# Substitutions in a minibinder against a Megamimivirinae GTP-binding protein

The target was a GTP-binding protein from Megamimivirinae.

Target sequence: MSHNIASTIRNYYPKLFVKETIQNDFKLPPEKYDGHIEYKRTLINCDNIKIEQYATQMKWRIFQRKKLRATYFIGVDDDGSIYGLDNNELFESFKCFIEIANKINASIIGVNVIQINNKIIIKTGVMKKKMENEYIDFEDNNNY

Starting minibinder sequence: MTPKQRKQIDKQAFRLKYAVKKYLQTVKDYVNGKDVSLQEVEEYGQLVIDSAKLLLRFVKEAAQ

Modelled complex:
Amino acid sequence: MSHNIASTIRNYYPKLFVKETIQNDFKLPPEKYDGHIEYKRTLINCDNIKIEQYATQMKWRIFQRKKLRATYFIGVDDDGSIYGLDNNELFESFKCFIEIANKINASIIGVNVIQINNKIIIKTGVMKKKMENEYIDFEDNNNY
Amino acid sequence: MTPKQRKQIDKQAFRLKYAVKKYLQTVKDYVNGKDVSLQEVEEYGQLVIDSAKLLLRFVKEAAQ
């Protein structure tokens, strides 16, 4: 018997999986230049150069807000059109997403899988923890 | 240069400008004793550096 399309994420990443929904009227606006929301058509064939590029983009999106959180839609073109992911693209894209997040020490907050007609997209989030000073040398405290 | 390359460059240039503004404000907050750690200053500074390198790479790719 066939499993639903979200079963790969649920089976391999159960602690991250939040829900799967079916929303045939789901629509997205074009991606904004600023803000915390990023669209990716796919995240496949990610070599180290692409991982570094995407890591810079992810960090930039995270730093848009004091919450240090960014929202990603994977399977969506930057004009808001639903590209959709097949099973291989879904698995490989989320695997690459994890690599990108690890590159900048960001945590993945959860994964929502959205089916739109015969297409699947991922809505997911990343955050960074606020960093603290580990050391303060009062004798070397400079006023810059 | 293709329209896609042009859009990519324009978008990254916007992101670099924004990162610089954020970095300079973070530095100002740090020196004024606000709730900003030195590690935060370093992170925003590195983001500026990385964003500029990425913009340069996109420009070089478009020149090919």
């Amino acid at each position: 018997m066939s499993h639903n399309i979200a079963s790969t994420i649920r089976n391999y990443y159960p602690k991250l999986f939040v829900k799967e929904t079916i929303q045939n009227d789901f629509k997205l606006p074009p991606e904004k230049y600023d803000g915390h929301i990023e669209y990716k058509r796919t995240l496949i064939n990610c070599d180290n150069i692409k991982i570094e590029q995407y890591a810079t983009q992810m960090k930039w999106r995270i730093f848009q807000r004091k919450k240090l959180r960014a929202t990603y839609f994977i399977g969506v073109d930057d004009d808001g059109s639903i590209y959709g992911l097949d099973n291989n693209e879904l698995f490989e894209s989320f695997k690459c997403f994890i690599e990108i997040a690890n590159k900048i020490n960001a945590s993945i907050i959860g994964v929502n899988v959205i089916q739109i007609n015969n297409k699947i997209i991922i809505k997911t989030g990343v955050m960074k923890k606020k960093m603290e000073n580990e050391y303060i040398d009062f004798e070397d405290n400079n006023n810059y | 240069m293709t329209p896609k390359q042009r859009k990519q460059i324009d978008k990254q240039a916007f992101r670099l400008k924004y990162a610089v503004k954020k970095y300079l404000q973070t530095v100002k907050d740090y020196v004024n004793g606000k709730d900003v750690s030195l590690q935060e200053v370093e992170e925003y500074g590195q983001l500026v550096i990385d964003s500029a390198k990425l913009l340069l790479r996109f420009v070089k790719e478009a020149a090919q």

All structures and binding effects described here were predicted by computer, and none was measured in a laboratory.

## 1. S37K

S37K was expected to make little difference to binding, so the starting design remained the running best. Ser37, in the binder's loop, had rested against target Asn133. The lysine found no lasting partner, and binder Gln39 also lost touch with target Met131, which suggested that these contacts contributed little.

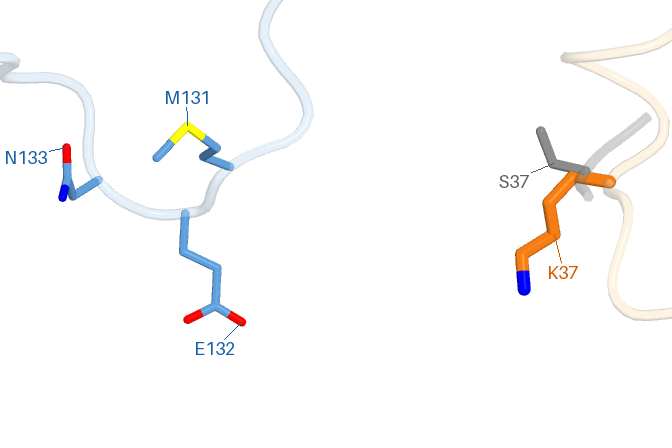
S37K beside target Met131, Glu132 and Asn133, with the old side chain in gray, the new one in orange and target residues in blue. Only one of the repeated predictions is pictured each time, with dashes for its possible hydrogen bonds; the text goes by what most predictions agree on, which may be fewer bonds.

## 2. L47R

L47R was expected to hurt badly and was discarded. Leu47, on the binder's second helix, had nestled against target Lys59, Trp60 and Phe63. The mutant could not be placed reliably on the target, so its contacts were unknown. Most likely, a long, charged side chain was a poor substitute for leucine between aromatic rings and a positive lysine.

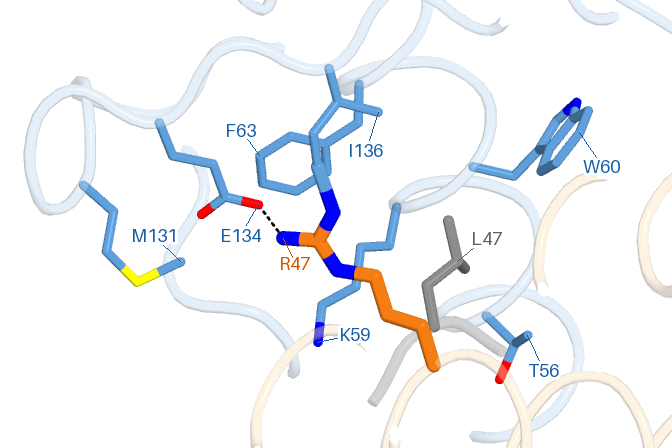
L47R and the surrounding target residues, including Thr56, Lys59, Trp60 and Phe63.

## 3. Q46H

With Q46H, predicted binding stayed about level, and the substitution was not kept. Glutamine and histidine alike only grazed target Lys59 from the second helix. Elsewhere, binder Arg57 gained contact with target Ile49 and a salt bridge to target Glu52, without any clear overall benefit.

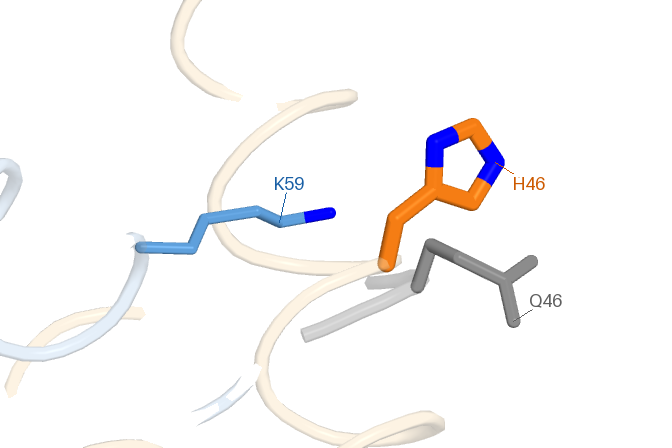
Q46H next to target Lys59.

## 4. Y44R

Y44R was expected to help greatly, and this mutant became the running best. Tyr44, on the second helix, had leaned on target Phe63, whereas arginine formed a hydrogen bond to that residue's backbone. Binder Arg57 also picked up a contact with target Ile49. Arginine's reach and hydrogen-bond donors suit an exposed backbone carbonyl, which may have explained part of the gain.

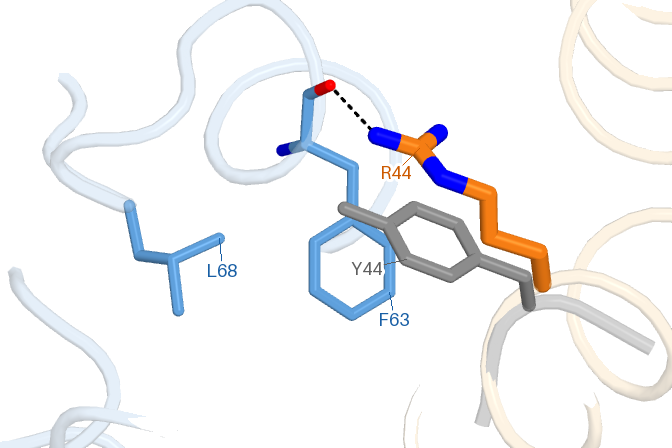
Y44R with target Phe63 and Leu68.

## 5. Q46Y

Added on top of Y44R, Q46Y was expected neither to help nor to hurt, and Gln46 stayed. Even the large tyrosine ring made only glancing contact with target Lys59, as glutamine had. Together with the histidine mutant, this suggested that position 46 lay too far toward the edge of the interface to matter much.

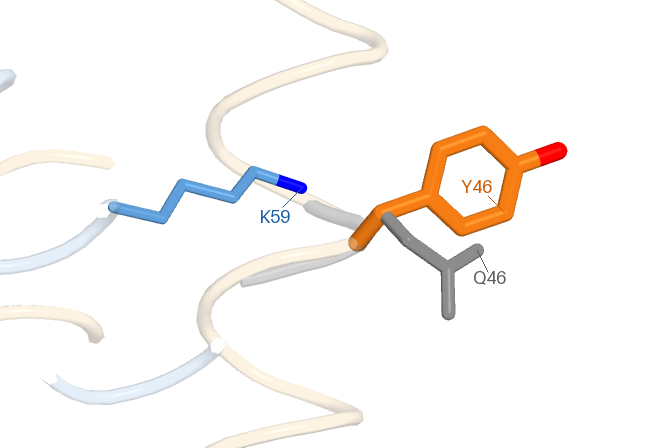
Q46Y alongside target Lys59.

## 6. K11V

K11V left expected binding about where it was and was not carried forward. Lys11, on the binder's first helix, had formed a salt bridge with target Glu31 and lain against target Tyr33, but it also sat near the target's positive Arg61. Valine kept only the Tyr33 contact, so the lost attraction and the relieved repulsion may have cancelled.

Binder Glu40 gained contact with target Met131, while binder Arg44 lost its hydrogen bond to the target backbone. That loss cast doubt on the bond as the whole explanation for Y44R.

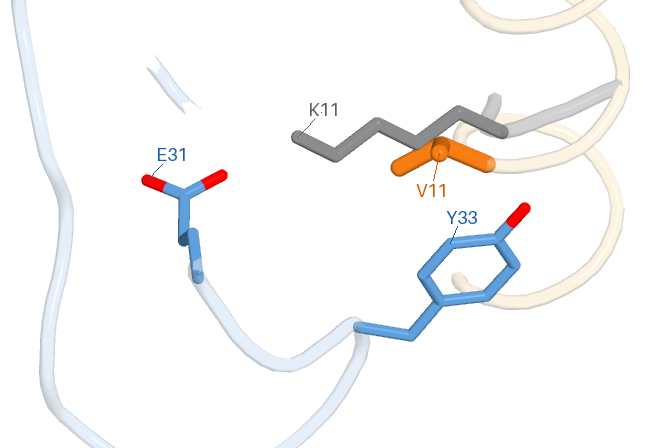
K11V near target Glu31 and Tyr33.

## 7. E43K

The charge reversal E43K was expected to hurt, so the glutamate was retained. In the running best, Glu43 on the second helix lay against target Phe63, which the lysine hardly reached. Charge may also have mattered: Glu43 had paired with target Lys59 in the starting design, and a lysine would probably be less welcome in such positive surroundings.

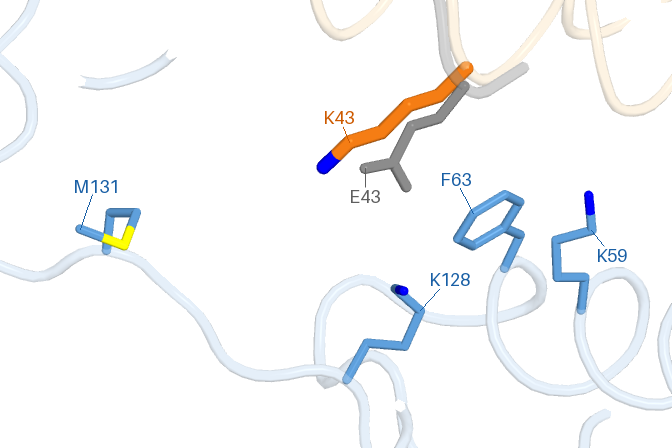
E43K among target Lys59, Phe63, Lys128 and Met131.

## 8. R44I

R44I was expected to hurt binding, and Arg44 stayed in place. Isoleucine exchanged the hydrogen bond to the backbone of target Phe63 for simple packing against that residue, much like the original tyrosine. A new contact between binder Lys22 and the same phenylalanine did not compensate. Position 44 appeared to prefer a long, positive hydrogen-bond donor to hydrophobic bulk.

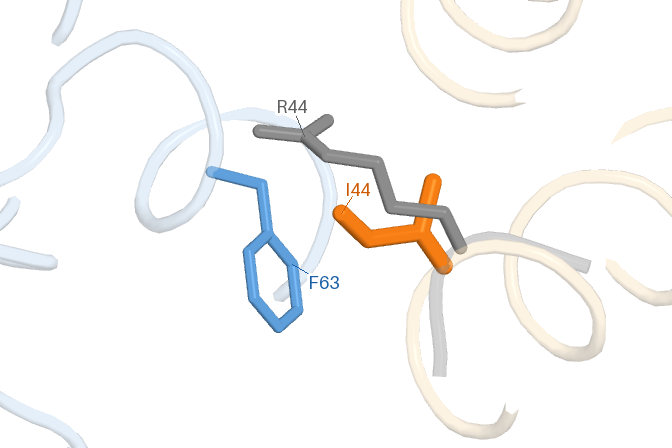
R44I beside target Phe63.

## 9. Q8T

No real change in binding was expected from Q8T, which was set aside. Gln8, on the first helix, had only brushed target Gln53, and the shorter threonine had no persistent contact with the target. There had apparently been little to lose here.

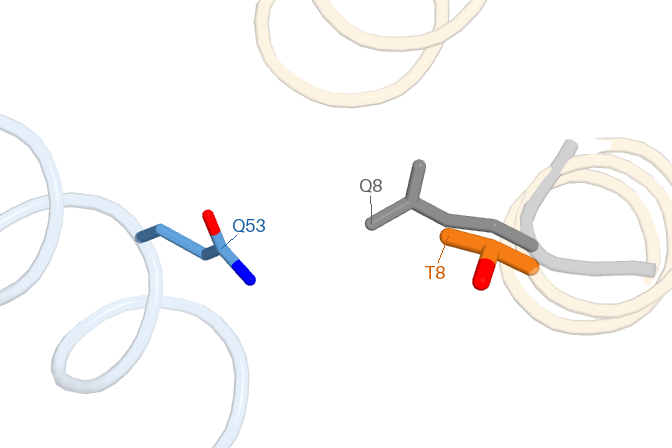
Q8T with target Gln53.

## 10. K11N

K11N was predicted to be roughly neutral, leaving the running best unchanged. Asparagine gave up the salt bridge to target Glu31 and most of the contact with target Tyr33, but it also removed a positive charge from the vicinity of target Arg61. As with valine, the gains and losses may have balanced.

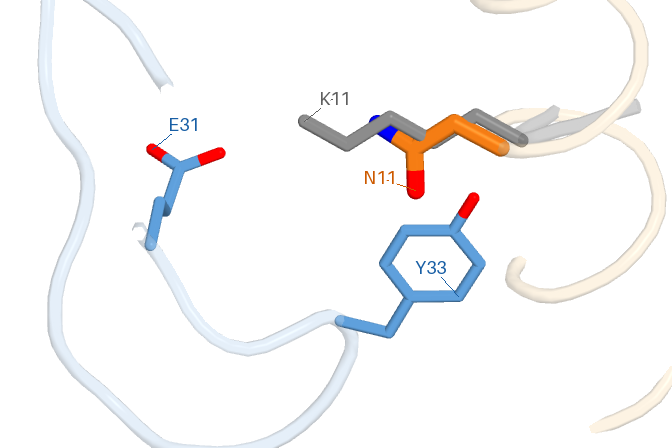
K11N next to target Glu31 and Tyr33.

## 11. Y18K

Y18K was expected to help, and it joined Y44R in the running best. Tyr18, on the first helix, had contacted target Trp60 and Gln64 and hydrogen-bonded to the latter. Lysine preserved the Trp60 contact and the hydrogen bond while adding a salt bridge to target Asp34. Its hydrocarbon stem could plausibly cover the tryptophan while its charged tip reached the acid.

Binder Lys22 also gained hydrogen bonds to the backbone of target Phe63 and Gln64, and binder Asp35 met target Asn133, so some of the benefit may have been indirect.

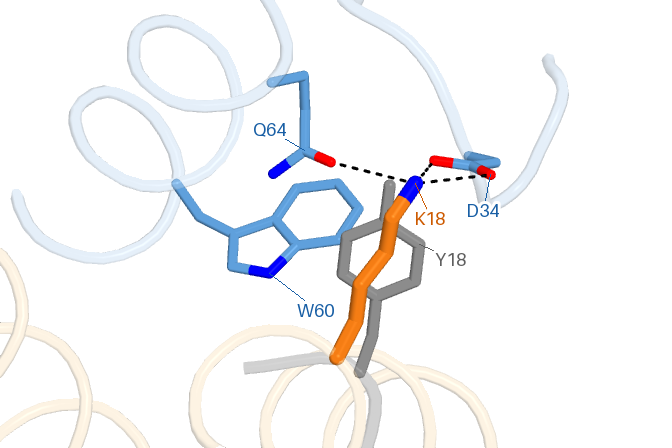
Y18K with target Asp34, Trp60 and Gln64.

## 12. L38I

The conservative substitution L38I had no appreciable effect on expected binding and was dropped. Neither side chain made sustained contact with the target from this spot on the second helix. Binder Asp35 parted from target Asn133 at no evident cost, suggesting that this recently gained contact was dispensable.

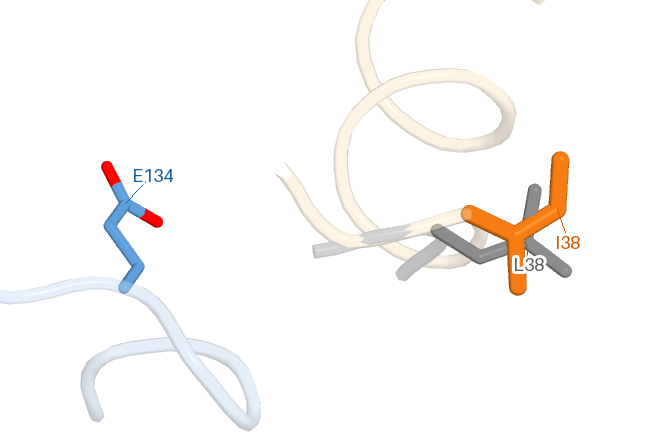
L38I shown with target Glu134.

## 13. R15T

The R15T mutant was expected to bind about as well as the running best and did not replace it. Arg15, on the first helix, had formed a salt bridge with target Glu38 while sitting close to the like-charged target Arg61. Threonine shed both interactions but kept the packing and backbone hydrogen bond with target Trp60.

Binder Lys11 took over the pairing with Glu38, which may have cushioned the change. Some contacts elsewhere disappeared, including the hydrogen bond from binder Lys22 to target Phe63.

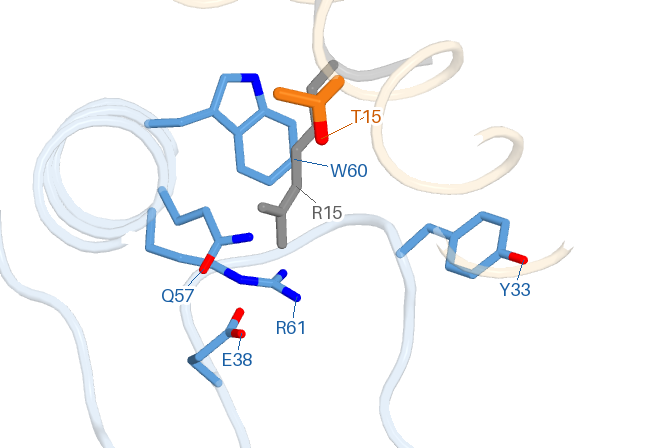
R15T amid target Tyr33, Glu38, Gln57, Trp60 and Arg61.

## 14. K11R

Neither help nor harm was expected from K11R, so Lys11 remained. Arginine kept the contacts with target Glu31 and Tyr33 and added a salt bridge to target Glu38, yet it still lay near target Arg61. With valine, asparagine and arginine all faring like lysine, salt bridges from this position seemed to bring little net reward.

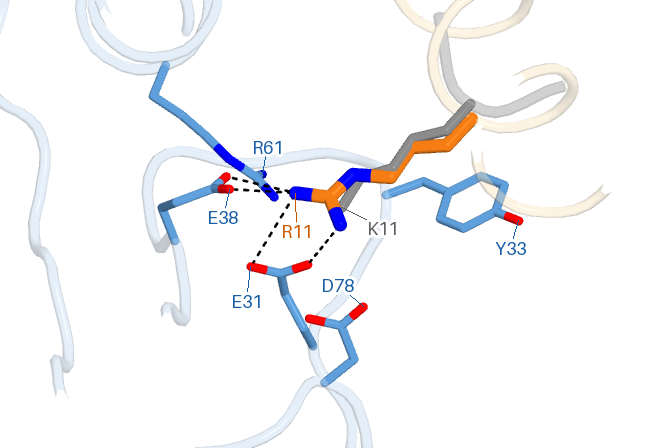
K11R with target Glu31, Tyr33, Glu38, Arg61 and Asp78.

## 15. F14L

F14L was expected to hurt and was rejected. The ring of Phe14, on the first helix, had spanned target Tyr33, Asp34 and Trp60, whereas leucine reached only Tyr33. Binder Lys22, Asp35 and Glu40 also lost contacts. Being hydrophobic was apparently not enough here, and a broad, flat ring probably fitted this aromatic surface better.

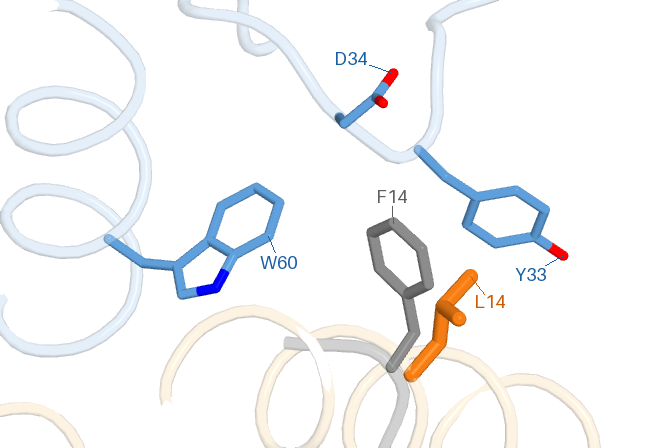
F14L beside target Tyr33, Asp34 and Trp60.

## 16. L54S

Binding was expected to suffer with L54S, so the leucine was kept. From the second helix, Leu54 had covered target Gln53 and Thr56, but serine merely skimmed Gln53. Polar residues still offer carbon surface for packing, and serine was probably too small to use it. Binder Arg57 moved against Gln53, while the losses elsewhere included the salt bridge from binder Lys7 to target Asp78.

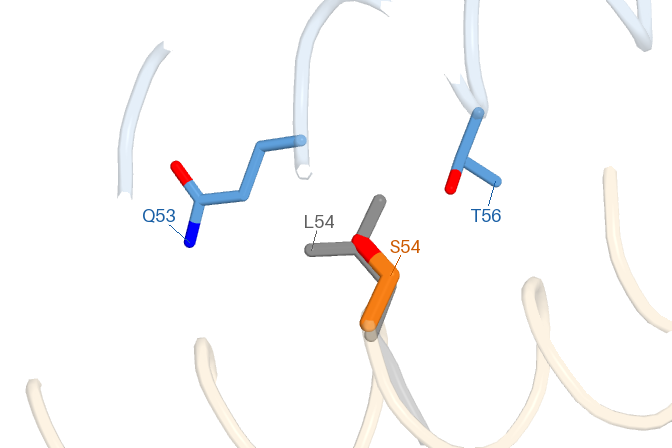
L54S near target Gln53 and Thr56.

## 17. Q39M

Q39M made essentially no difference to predicted binding and was not adopted. Gln39, on the second helix, had rested on target Met131. Methionine, although more hydrophobic, scarcely touched that residue, so the substitution created no new hydrophobic pairing.

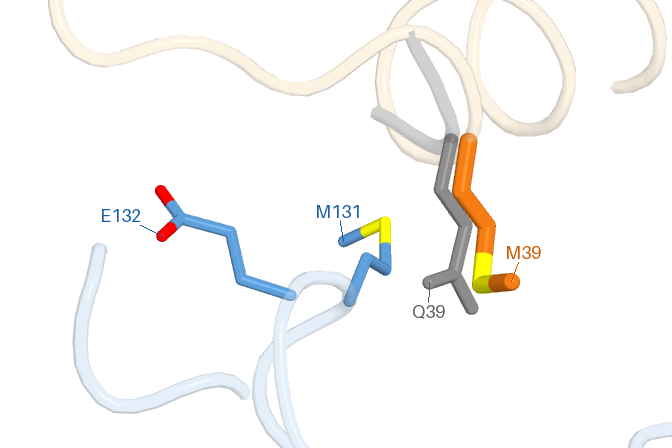
Q39M with target Met131 and Glu132.

## 18. R15Q

R15Q was expected to help, and the mutant became the running best. Like threonine, glutamine kept the packing and backbone hydrogen bond with target Trp60, removed the positive charge near target Arg61, and left target Glu38 to binder Lys11. Since R15T had been neutral, those changes alone seemed insufficient.

The likelier advantage was a new hydrogen bond from Gln15 to the backbone of target Tyr33, which neither arginine nor threonine had made. Binder Asp10 also settled against Tyr33. The gain came despite lost contacts from binder Phe14, Lys22 and Asp35 to target Trp60, Gln64 and Asn133, respectively.

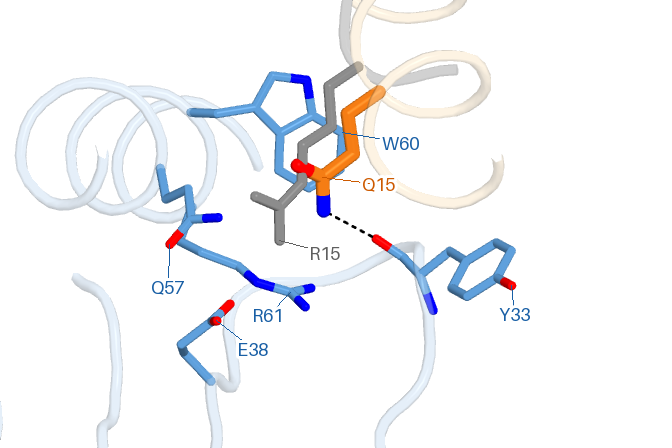
R15Q among target Tyr33, Glu38, Gln57, Trp60 and Arg61.

## What the target wanted from a binder

The best design overall was R15Q/Y18K/Y44R. It was predicted to bind far better than the starting design, and its interface was modelled with confidence.

Final sequence: MTPKQRKQIDKQAFQLKKAVKKYLQTVKDYVNGKDVSLQEVEERGQLVIDSAKLLLRFVKEAAQ

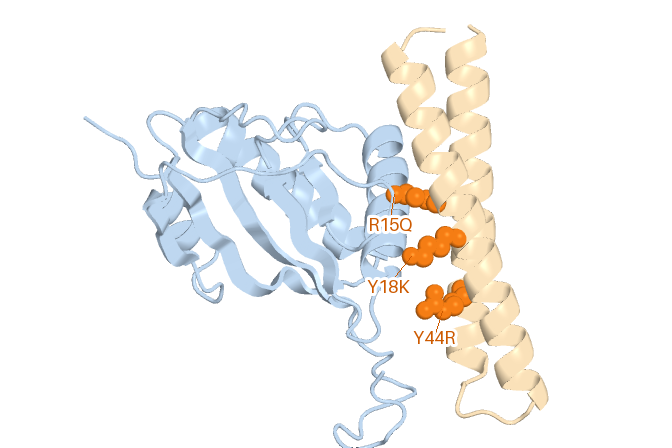
The final complex, with the target in pale blue, the binder in pale orange and the R15Q/Y18K/Y44R side chains as orange spheres.

The predictions favored keeping the binder's hydrophobic anchors: Leu47 against target Lys59, Trp60 and Phe63, Leu54 against target Gln53 and Thr56, and the aromatic Phe14 against target Tyr33 and Asp34.

Around these, they favored polar side chains long enough to reach specific partners. Glutamine at binder position 15 bonded to the backbone of target Tyr33, and lysine at 18 linked target Asp34, Trp60 and Gln64. Glutamate at 43 lay against target Phe63 and, in the final design, paired with target Lys128. Arginine at 44 gave the largest predicted gain, but its hydrogen bond was absent from the final interface, so contacts did not fully explain its value.

Binder positions 8, 11, 37, 38, 39 and 46 tolerated the substitutions tried without improving. The changes to avoid, according to the predictions, were smaller side chains at 14 or 54, a charge reversal at 43, a return to hydrophobic packing at 44 and, above all, arginine in place of Leu47.